# Anatomy of a predicted interface on a flavodoxin-like protein

The target was a flavodoxin-like domain-containing protein from Clostridium, and the sequence used may be a single domain of it. Proteins with this fold commonly bind a flavin cofactor. The binder was a minibinder, a small helical protein. All structures here were computed, and the changes in binding likewise came from a model that judged predicted interfaces; nothing was measured.

Target sequence: MKDIAIFVSSLTGNTQKIADAIKMDLEQKDYSVVMQDSCMIMKTLTNAQFYILCFWCRRASLDDDSKKLLAQYKNIPFLAIGTCGHYPDSDYGYKIKKNITEYINEENLCIDVFLSQGAVFPFSTEHRRNLPAHHPHHLDDDGYARHIESQNHPNETDIKNAIDFLNSYLQDSND

Starting binder sequence: MFYGFTEEQDEIIDSIADQFDIDDDEYDRLLEVAAAYFSGDDELLDAFALDDADQEVLALIKKAQQ

Predicted structure:
Amino acid sequence: MKDIAIFVSSLTGNTQKIADAIKMDLEQKDYSVVMQDSCMIMKTLTNAQFYILCFWCRRASLDDDSKKLLAQYKNIPFLAIGTCGHYPDSDYGYKIKKNITEYINEENLCIDVFLSQGAVFPFSTEHRRNLPAHHPHHLDDDGYARHIESQNHPNETDIKNAIDFLNSYLQDSND
Amino acid sequence: MFYGFTEEQDEIIDSIADQFDIDDDEYDRLLEVAAAYFSGDDELLDAFALDDADQEVLALIKKAQQ
């Protein structure tokens, strides 16, 4: 039985970067860690003392592989750590965190949710920017600024904040 | 590098976007899947964590090319 299980779903590597850094930090602190892709569900469920769900966002909620992983567990406390293309400290970022909390709480227990910005696909940025101004998906100036800023994420500060977030709950759970 | 869609490819993308009345975030995802598919780079397409919704979109793109 491992101390910590990390389940990771990553679209373009944003979430994987954070998950890898978390795993490294935990192992340097002498935790035994198992890390699995959320899409690779084994016949026998992984048992651990603490569960981390590393996700990316789709439709203002968890990605489908993270949802499939959660469906294999019941009444398990999960700490959720993930990425989205939007500013985490925004109305939309708060909506994402609320939706994920509610989703996990349907069959499991959400400990808390951490959200980092992650890089948006650069082609999408340039394509949408070049759409006619009346096109429903034209990228306005605010959207463009957000997309450009996303290229700096996840960065070392985001990773440090994710690790600090995790450690605050590990210390509490070790009581 | 992917430099843009052909006119036919743009029409396929807009048809899918209109048919499903998708929001900006889903449009961004449609563009990512379409760019990977139209690039002809099977390794890039395989590297994406394509969920069931992405597979449906990909099937629509393929059907529209027929």

## The site and the starting interface

The modelled site on the target combined positive charge with aromatic surface. Arg58, Arg59 and Arg128 supplied the charge, Phe121 and Phe123 the apolar surface, and His86, Tyr92, His127 and His137 a mixed polar and aromatic face. The binder's second helix lay across much of it. Its Asp24 and Asp28 paired with Arg128, its Glu26 with Arg58 and Arg59, and its Tyr27 rested against Arg128, Leu131 and His137. The binder's Phe2 and Phe5, in the first loop, covered Phe123, while its Asp51 and Asp54 reached Arg58.

## The edge of the second helix and the Phe121 surface

Trial 1 placed methionine in place of Ile22, in the loop leading into the second helix. For binding to the target, this replacement was predicted to be neutral. Ile22 had made a hydrogen bond to the target's His137 through its backbone, and Met22 kept it. Asp25 lost its packing against His86. Since the bond did not involve the side chain, its survival may explain the small effect. The running best stayed as it was.

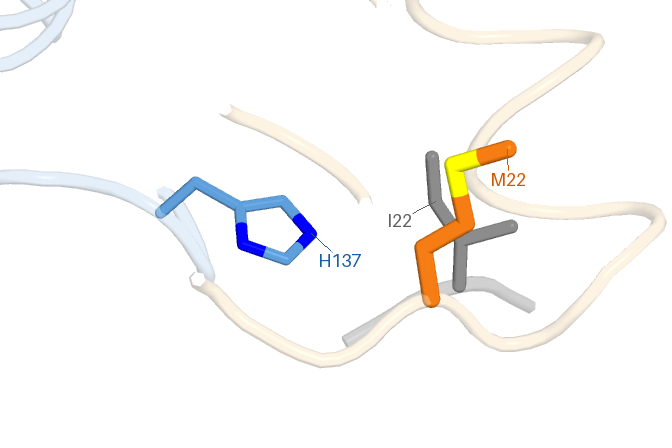
Close-up of methionine in place of Ile22, with the old side chain in gray, the new one in orange and the target's His137 in blue. Dashes in these pictures mark polar contacts in a single prediction; only those that persist from model to model count as bonds in the text.

Trial 2 placed proline in place of Glu32, in the second helix. According to the prediction, the variant bound the target worse than the running best. Glu32 had packed against the target's Phe121, and Pro32 still did. Around it, Phe48 gained contact with Phe121, but Ala35 lost its own, and Asp25 lost both its hydrogen bond and its packing at His86. Proline disfavours the interior of a helix, so a disturbed helix is a reasonable inference. The replacement was not carried forward.

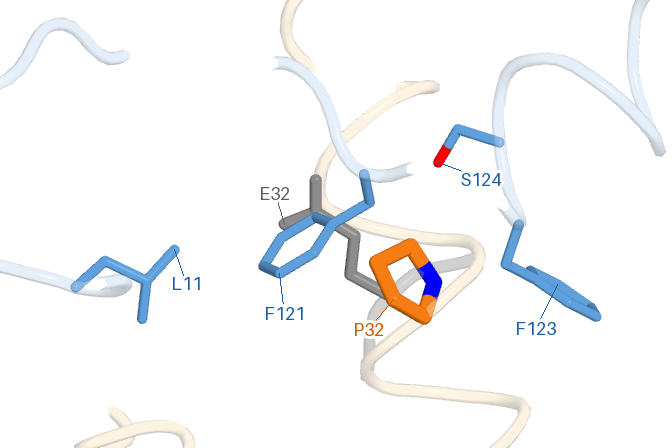
Close-up of proline in place of Glu32, with the target's Leu11, Phe121, Phe123 and Ser124.

## The arginine patch

Trial 3 combined glutamate in place of Asp24, at the start of the second helix, with alanine in place of Asp54, in the fourth. Modelled in complex with the target, the variant was seemingly a weaker binder. Asp24 had held Arg128 by a salt bridge and His137 by a hydrogen bond; Asp54 had formed a salt bridge with Arg58. The model did not place the new side chains reliably, so their contacts cannot be compared. Glu24 kept the negative charge and Ala54 did not, which may have mattered, but the two effects were not separated. The running best was retained.

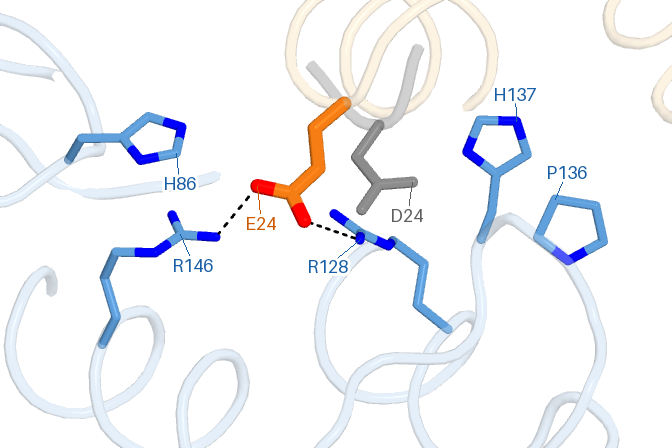
Close-up of glutamate in place of Asp24, with the target's His86, Arg128, Pro136, His137 and Arg146.

Trial 4 combined histidine in place of Phe2, aspartate in place of Glu26 and phenylalanine in place of Asp51. In short, predicted binding was likely worse. His2 lost the packing on Phe123. Asp26 kept its salt bridge with Arg59, and its side chain bonded to that residue's backbone, but it lost Arg58. Phe51 exchanged a salt bridge with Arg58 for packing on Leu11, Trp56 and Asp65. New contacts by Asp25 with Tyr92, Asp28 with Val120 and Arg29 with Trp56 did not make up the difference. Less charge pairing at Arg58 is one plausible cause, though no single replacement can be blamed. None was kept.

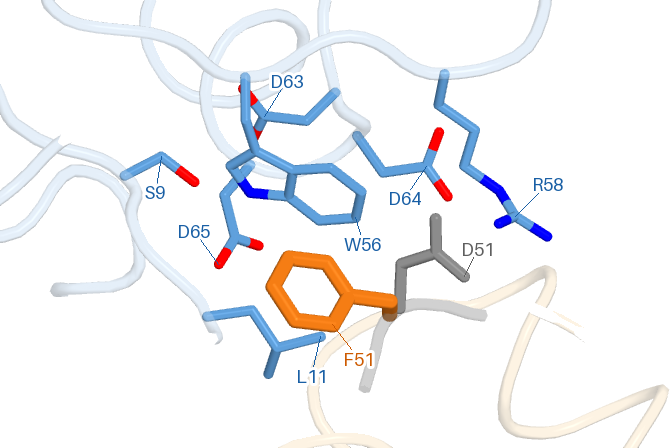
Close-up of phenylalanine in place of Asp51, with the target's Ser9, Leu11, Trp56, Arg58, Asp63, Asp64 and Asp65.

Trial 5 combined leucine in place of Asp23, glutamine in place of Glu26 and tryptophan in place of Asp52. The predicted grip of this variant on the target loosened greatly. Glu26 had paired with Arg58 and Arg59, and Asp52 with Lys68, whereas Asp23 had only grazed His137. The new side chains had no dependable modelled position. All three replacements removed a negative charge near a largely positive surface, a plausible shared cause, but their shares remain unknown. The running best was unchanged.

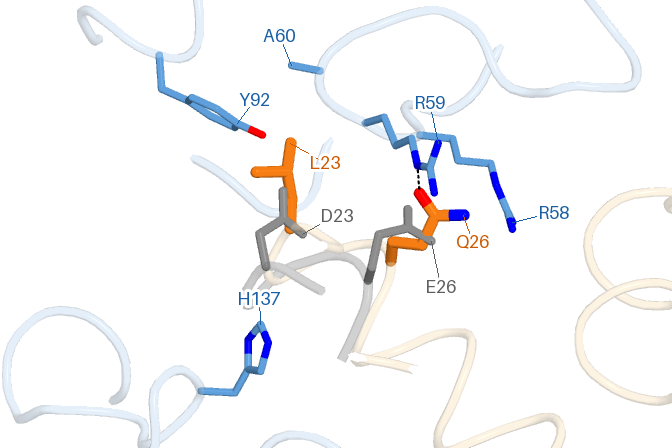
Close-up of glutamine in place of Glu26 and leucine in place of Asp23, with the target's Arg58, Arg59, Ala60, Tyr92 and His137.

## The phenylalanine surface and the Ser10 loop

Trial 6 combined glutamine in place of Met1, leucine in place of Ala35 and lysine in place of Ala49. After these replacements, the binder was expected to show a gain in affinity over the running best. Position 1 had no lasting contact before or after. Ala35, in the second helix, had touched Phe121; Leu35 covered both Phe121 and Phe123. Ala49, in a loop, had made marginal contacts, while the Lys49 side chain formed a hydrogen bond to the backbone of Ser10. Tyr27 also gained His135, whereas Arg29 lost Leu11 and Asp52 lost Lys68. The larger apolar side chain at 35 probably suited the phenylalanines, but the gain belongs to the set. All three replacements were carried forward.

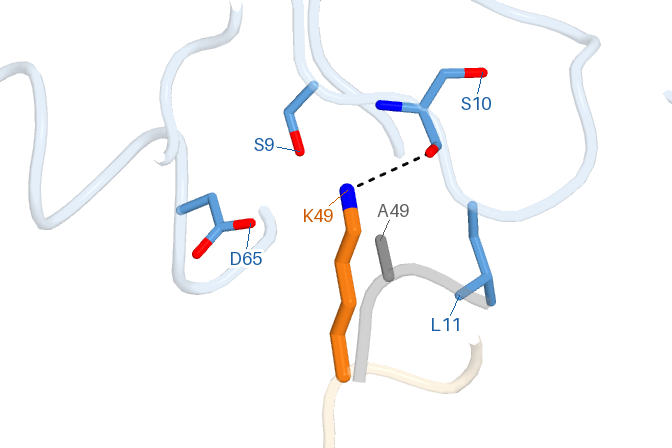
Close-up of lysine in place of Ala49, with the target's Ser9, Ser10, Leu11 and Asp65.

Trial 7 combined leucine in place of Asp14, glutamine in place of Tyr27 and arginine in place of Lys49. For binding to the target, the combination was predicted to be strongly detrimental. Asp14, in the first helix, had formed a hydrogen bond with His135. Tyr27 had packed on Arg128, Leu131, His135 and His137, and Lys49 had bonded to the backbone of Ser10. No trustworthy placement emerged for the replacements. Glutamine lacks tyrosine's aromatic ring, so lost packing at 27 is a plausible contributor, but it was not isolated. The running best remained in place.

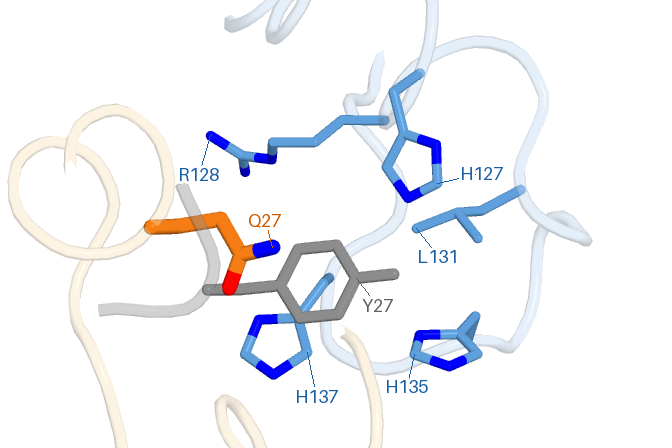
Close-up of glutamine in place of Tyr27, with the target's His127, Arg128, Leu131, His135 and His137.

## The histidine face

Trial 8 placed glutamate in place of Asp25, in the second helix. According to the prediction, the variant bound the target no differently from the running best. Asp25 had made hydrogen bonds to His86 and Tyr92 and packed on His86; Glu25 packed on Tyr92 alone. Asp52 also came near the like-charged Asp64. The contacts lost do not explain the predicted parity. Asp25 was retained.

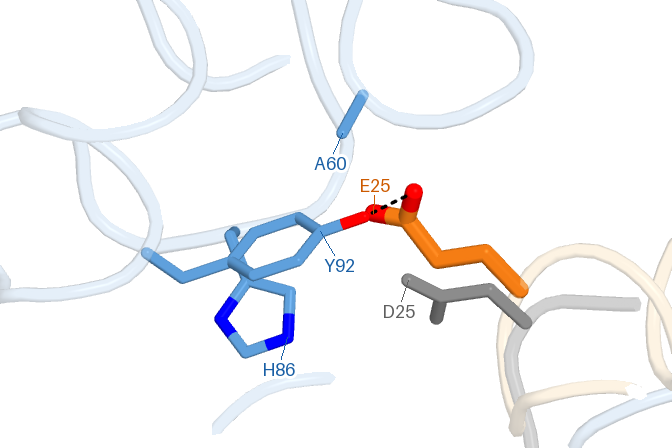
Close-up of glutamate in place of Asp25, with the target's Ala60, His86 and Tyr92.

Trial 9 placed lysine in place of Gly4, in the first loop. Modelled in complex with the target, the variant was seemingly a stronger binder. Gly4 had lain at the margin of Phe123, and Lys4 made no lasting contact with the target at all. The contacts therefore offer no explanation for the improvement. Lys4 joined the running best.

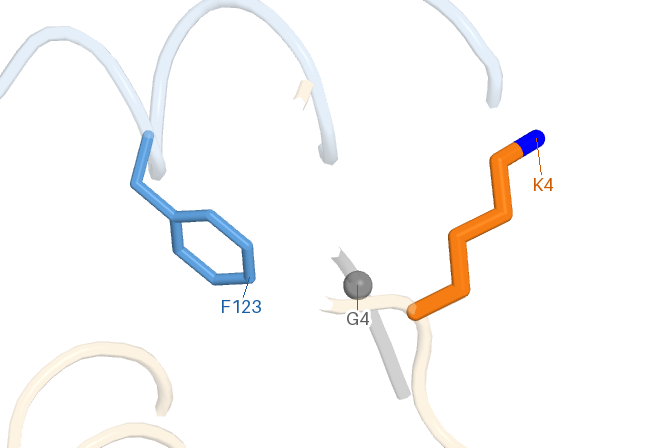
Close-up of lysine in place of Gly4, with the target's Phe123.

Trial 10 placed glutamine in place of Asp10, in the first helix. In short, predicted binding was likely better. Asp10 had made slight contact with His127, whereas Gln10 formed a hydrogen bond with it. Asp14 gained packing on His135, and Asp51 lost its packing on Asp64. The new polar contact at His127 is the likeliest reason. Gln10 was carried forward.

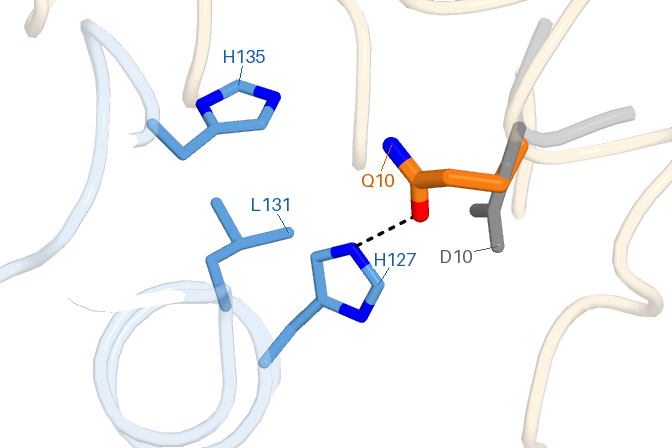
Close-up of glutamine in place of Asp10, with the target's His127, Leu131 and His135.

## Back across the arginines and histidines

Trial 11 combined isoleucine in place of Glu26, lysine in place of Arg29 and glutamine in place of Glu32, all in the second helix. The predicted grip of this variant on the target loosened greatly. Glu26 had held Arg58 and Arg59 by salt bridges; Ile26 merely packed on Arg59. Lys29 remained close to the like-charged Arg58 but lost the packing Arg29 had made there. Gln32 still packed on Phe121. Asp25 lost its contacts with His86, and Lys49 its bond to Ser10. An uncharged side chain cannot form Glu26's salt bridges, a probable but unisolated cause. The running best was kept.

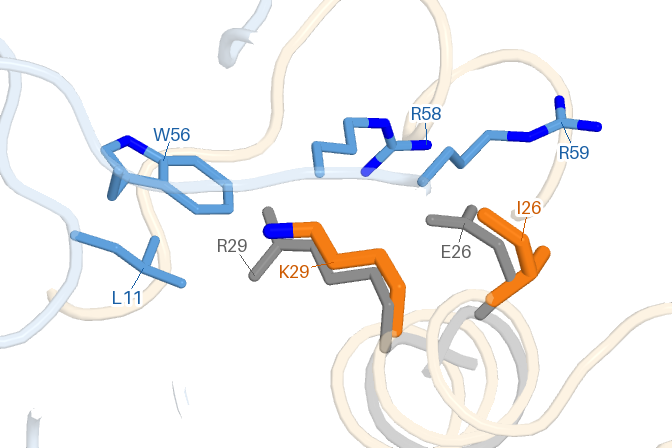
Close-up of isoleucine in place of Glu26 and lysine in place of Arg29, with the target's Leu11, Trp56, Arg58 and Arg59.

Trial 12 placed tryptophan in place of Gln10. After this replacement, the binder was expected to show a loss in affinity relative to the running best. Gln10 had formed a hydrogen bond with His127; Trp10 packed on His127 and Leu131 instead. The backbone of Tyr3 gained a hydrogen bond to His127, and Arg29 gained packing on Leu11. Asp14 lost its packing on His135, and Leu31 moved its packing from His127 to Phe123. Apolar bulk seemingly did not replace the polar contact. Gln10 stayed.

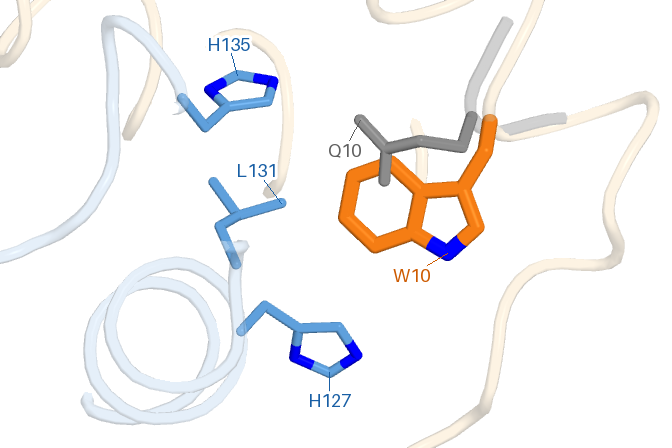
Close-up of tryptophan in place of Gln10, with the target's His127, Leu131 and His135.

Trial 13 combined tyrosine in place of Phe5, threonine in place of Asp24 and phenylalanine in place of Tyr27. For binding to the target, the set was predicted to be strongly detrimental. Tyr5 kept the packing on Phe123 and His127. Thr24 formed hydrogen bonds with Arg128 but lost the salt bridge there and the bond to His137. Phe27 kept Arg128, Leu131 and His137 but lost His135. Asp23 and Asp25 gained contact with Tyr92, and the Glu26 side chain with the backbone of Arg59, while Asp25 lost its packing on His86. The missing charge at 24 may have contributed, though the shares cannot be divided. Nothing was carried forward.

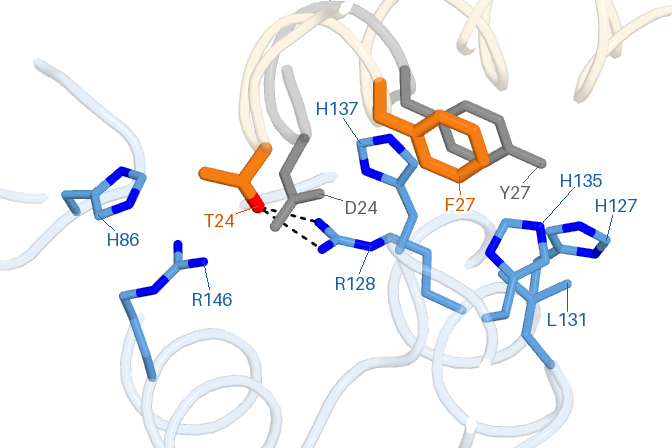
Close-up of phenylalanine in place of Tyr27 and threonine in place of Asp24, with the target's His86, His127, Arg128, Leu131, His135, His137 and Arg146.

## The ends of the phenylalanine surface

Trial 14 combined glutamate in place of Asp18, in the first helix, with leucine in place of Phe48, in the third. According to the prediction, the variant bound the target better than the running best. Position 18 had no lasting target contact in either form. Phe48 had packed on Phe121, while Leu48 made only a fleeting contact with Leu11. Direct contact thus diminished, and the interface does not explain the gain. Both replacements were carried forward.

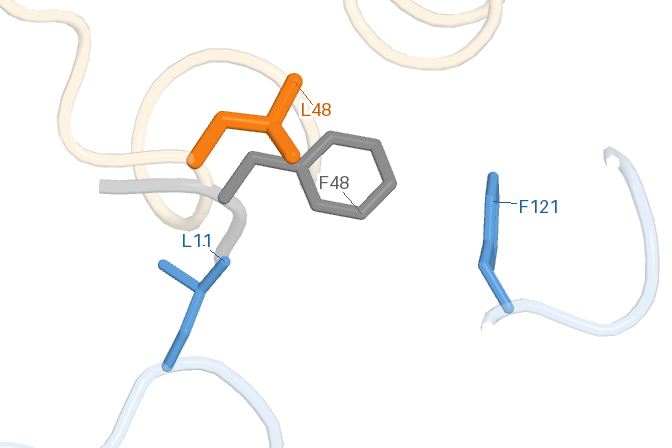
Close-up of leucine in place of Phe48, with the target's Leu11 and Phe121.

Trial 15 combined tryptophan in place of Phe2 with aspartate in place of Glu26. Modelled in complex with the target, the variant was seemingly a weaker binder. Trp2 kept Phe2's packing on Pro122, Phe123 and Glu126 and added Phe121. Asp26 kept the salt bridge with Arg58 but lost the one with Arg59. Asp25 exchanged packing on His86 for Tyr92, and Asp51 packed on Asp64. Aspartate's shorter side chain may have cost the second arginine, but the pair was not separated. The running best was unchanged.

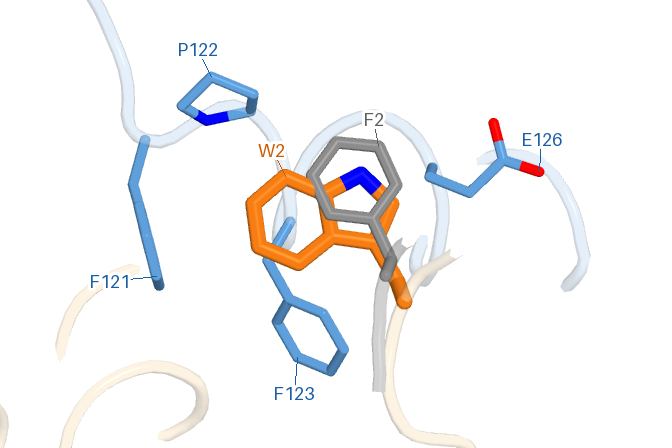
Close-up of tryptophan in place of Phe2, with the target's Phe121, Pro122, Phe123 and Glu126.

## The overall best design

The overall best was the design reached in trial 14. It carried Gln1, Lys4, Gln10, Glu18, Leu35, Leu48 and Lys49, and was predicted to bind far better than the start.

Final binder sequence: QFYKFTEEQQEIIDSIAEQFDIDDDEYDRLLEVALAYFSGDDELLDALKLDDADQEVLALIKKAQQ

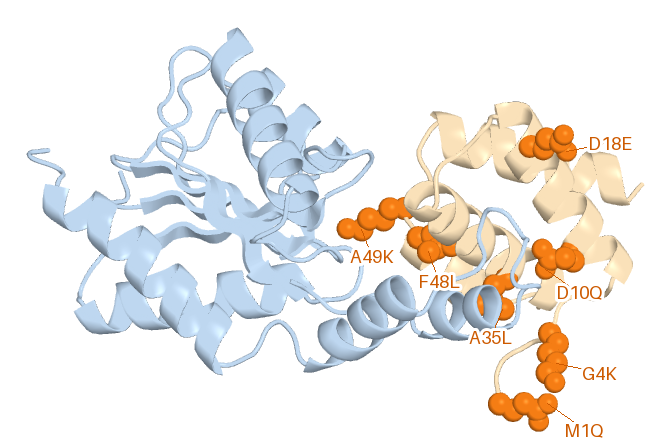
The whole final complex, with the target in pale blue, the binder in pale orange and the side chains that differ from the start as orange spheres.

## What this target wants from a binder

The predictions favored negative charge facing the target's arginines. Glu26 spanned Arg58 and Arg59, and every set containing aspartate, glutamine or isoleucine there ranked lower, though always alongside other replacements. Asp24 served Arg128 and His137; glutamate and threonine both appeared in weaker sets. Asp51 and Asp54 also paired with Arg58, and the sets that removed either one did worse.

Against Phe121 and Phe123, the predictions favored apolar cover: Phe2 and Phe5 in the first loop and, within a successful set, Leu35. More bulk was not reliably better, since the set with Trp2 fell behind. At position 27, tyrosine outlasted glutamine and phenylalanine, each tried only in company. Position 10 gave cleaner evidence, because both replacements there were made alone: glutamine, bonded to His127, was preferred to aspartate and to tryptophan.

Proline at position 32, also tested alone, is best avoided. Positions 22 and 25 appeared tolerant of the single changes tried. Lys4 was favored without an evident contact, and Lys49 only as part of a set, so neither supports a firm rule about added positive charge.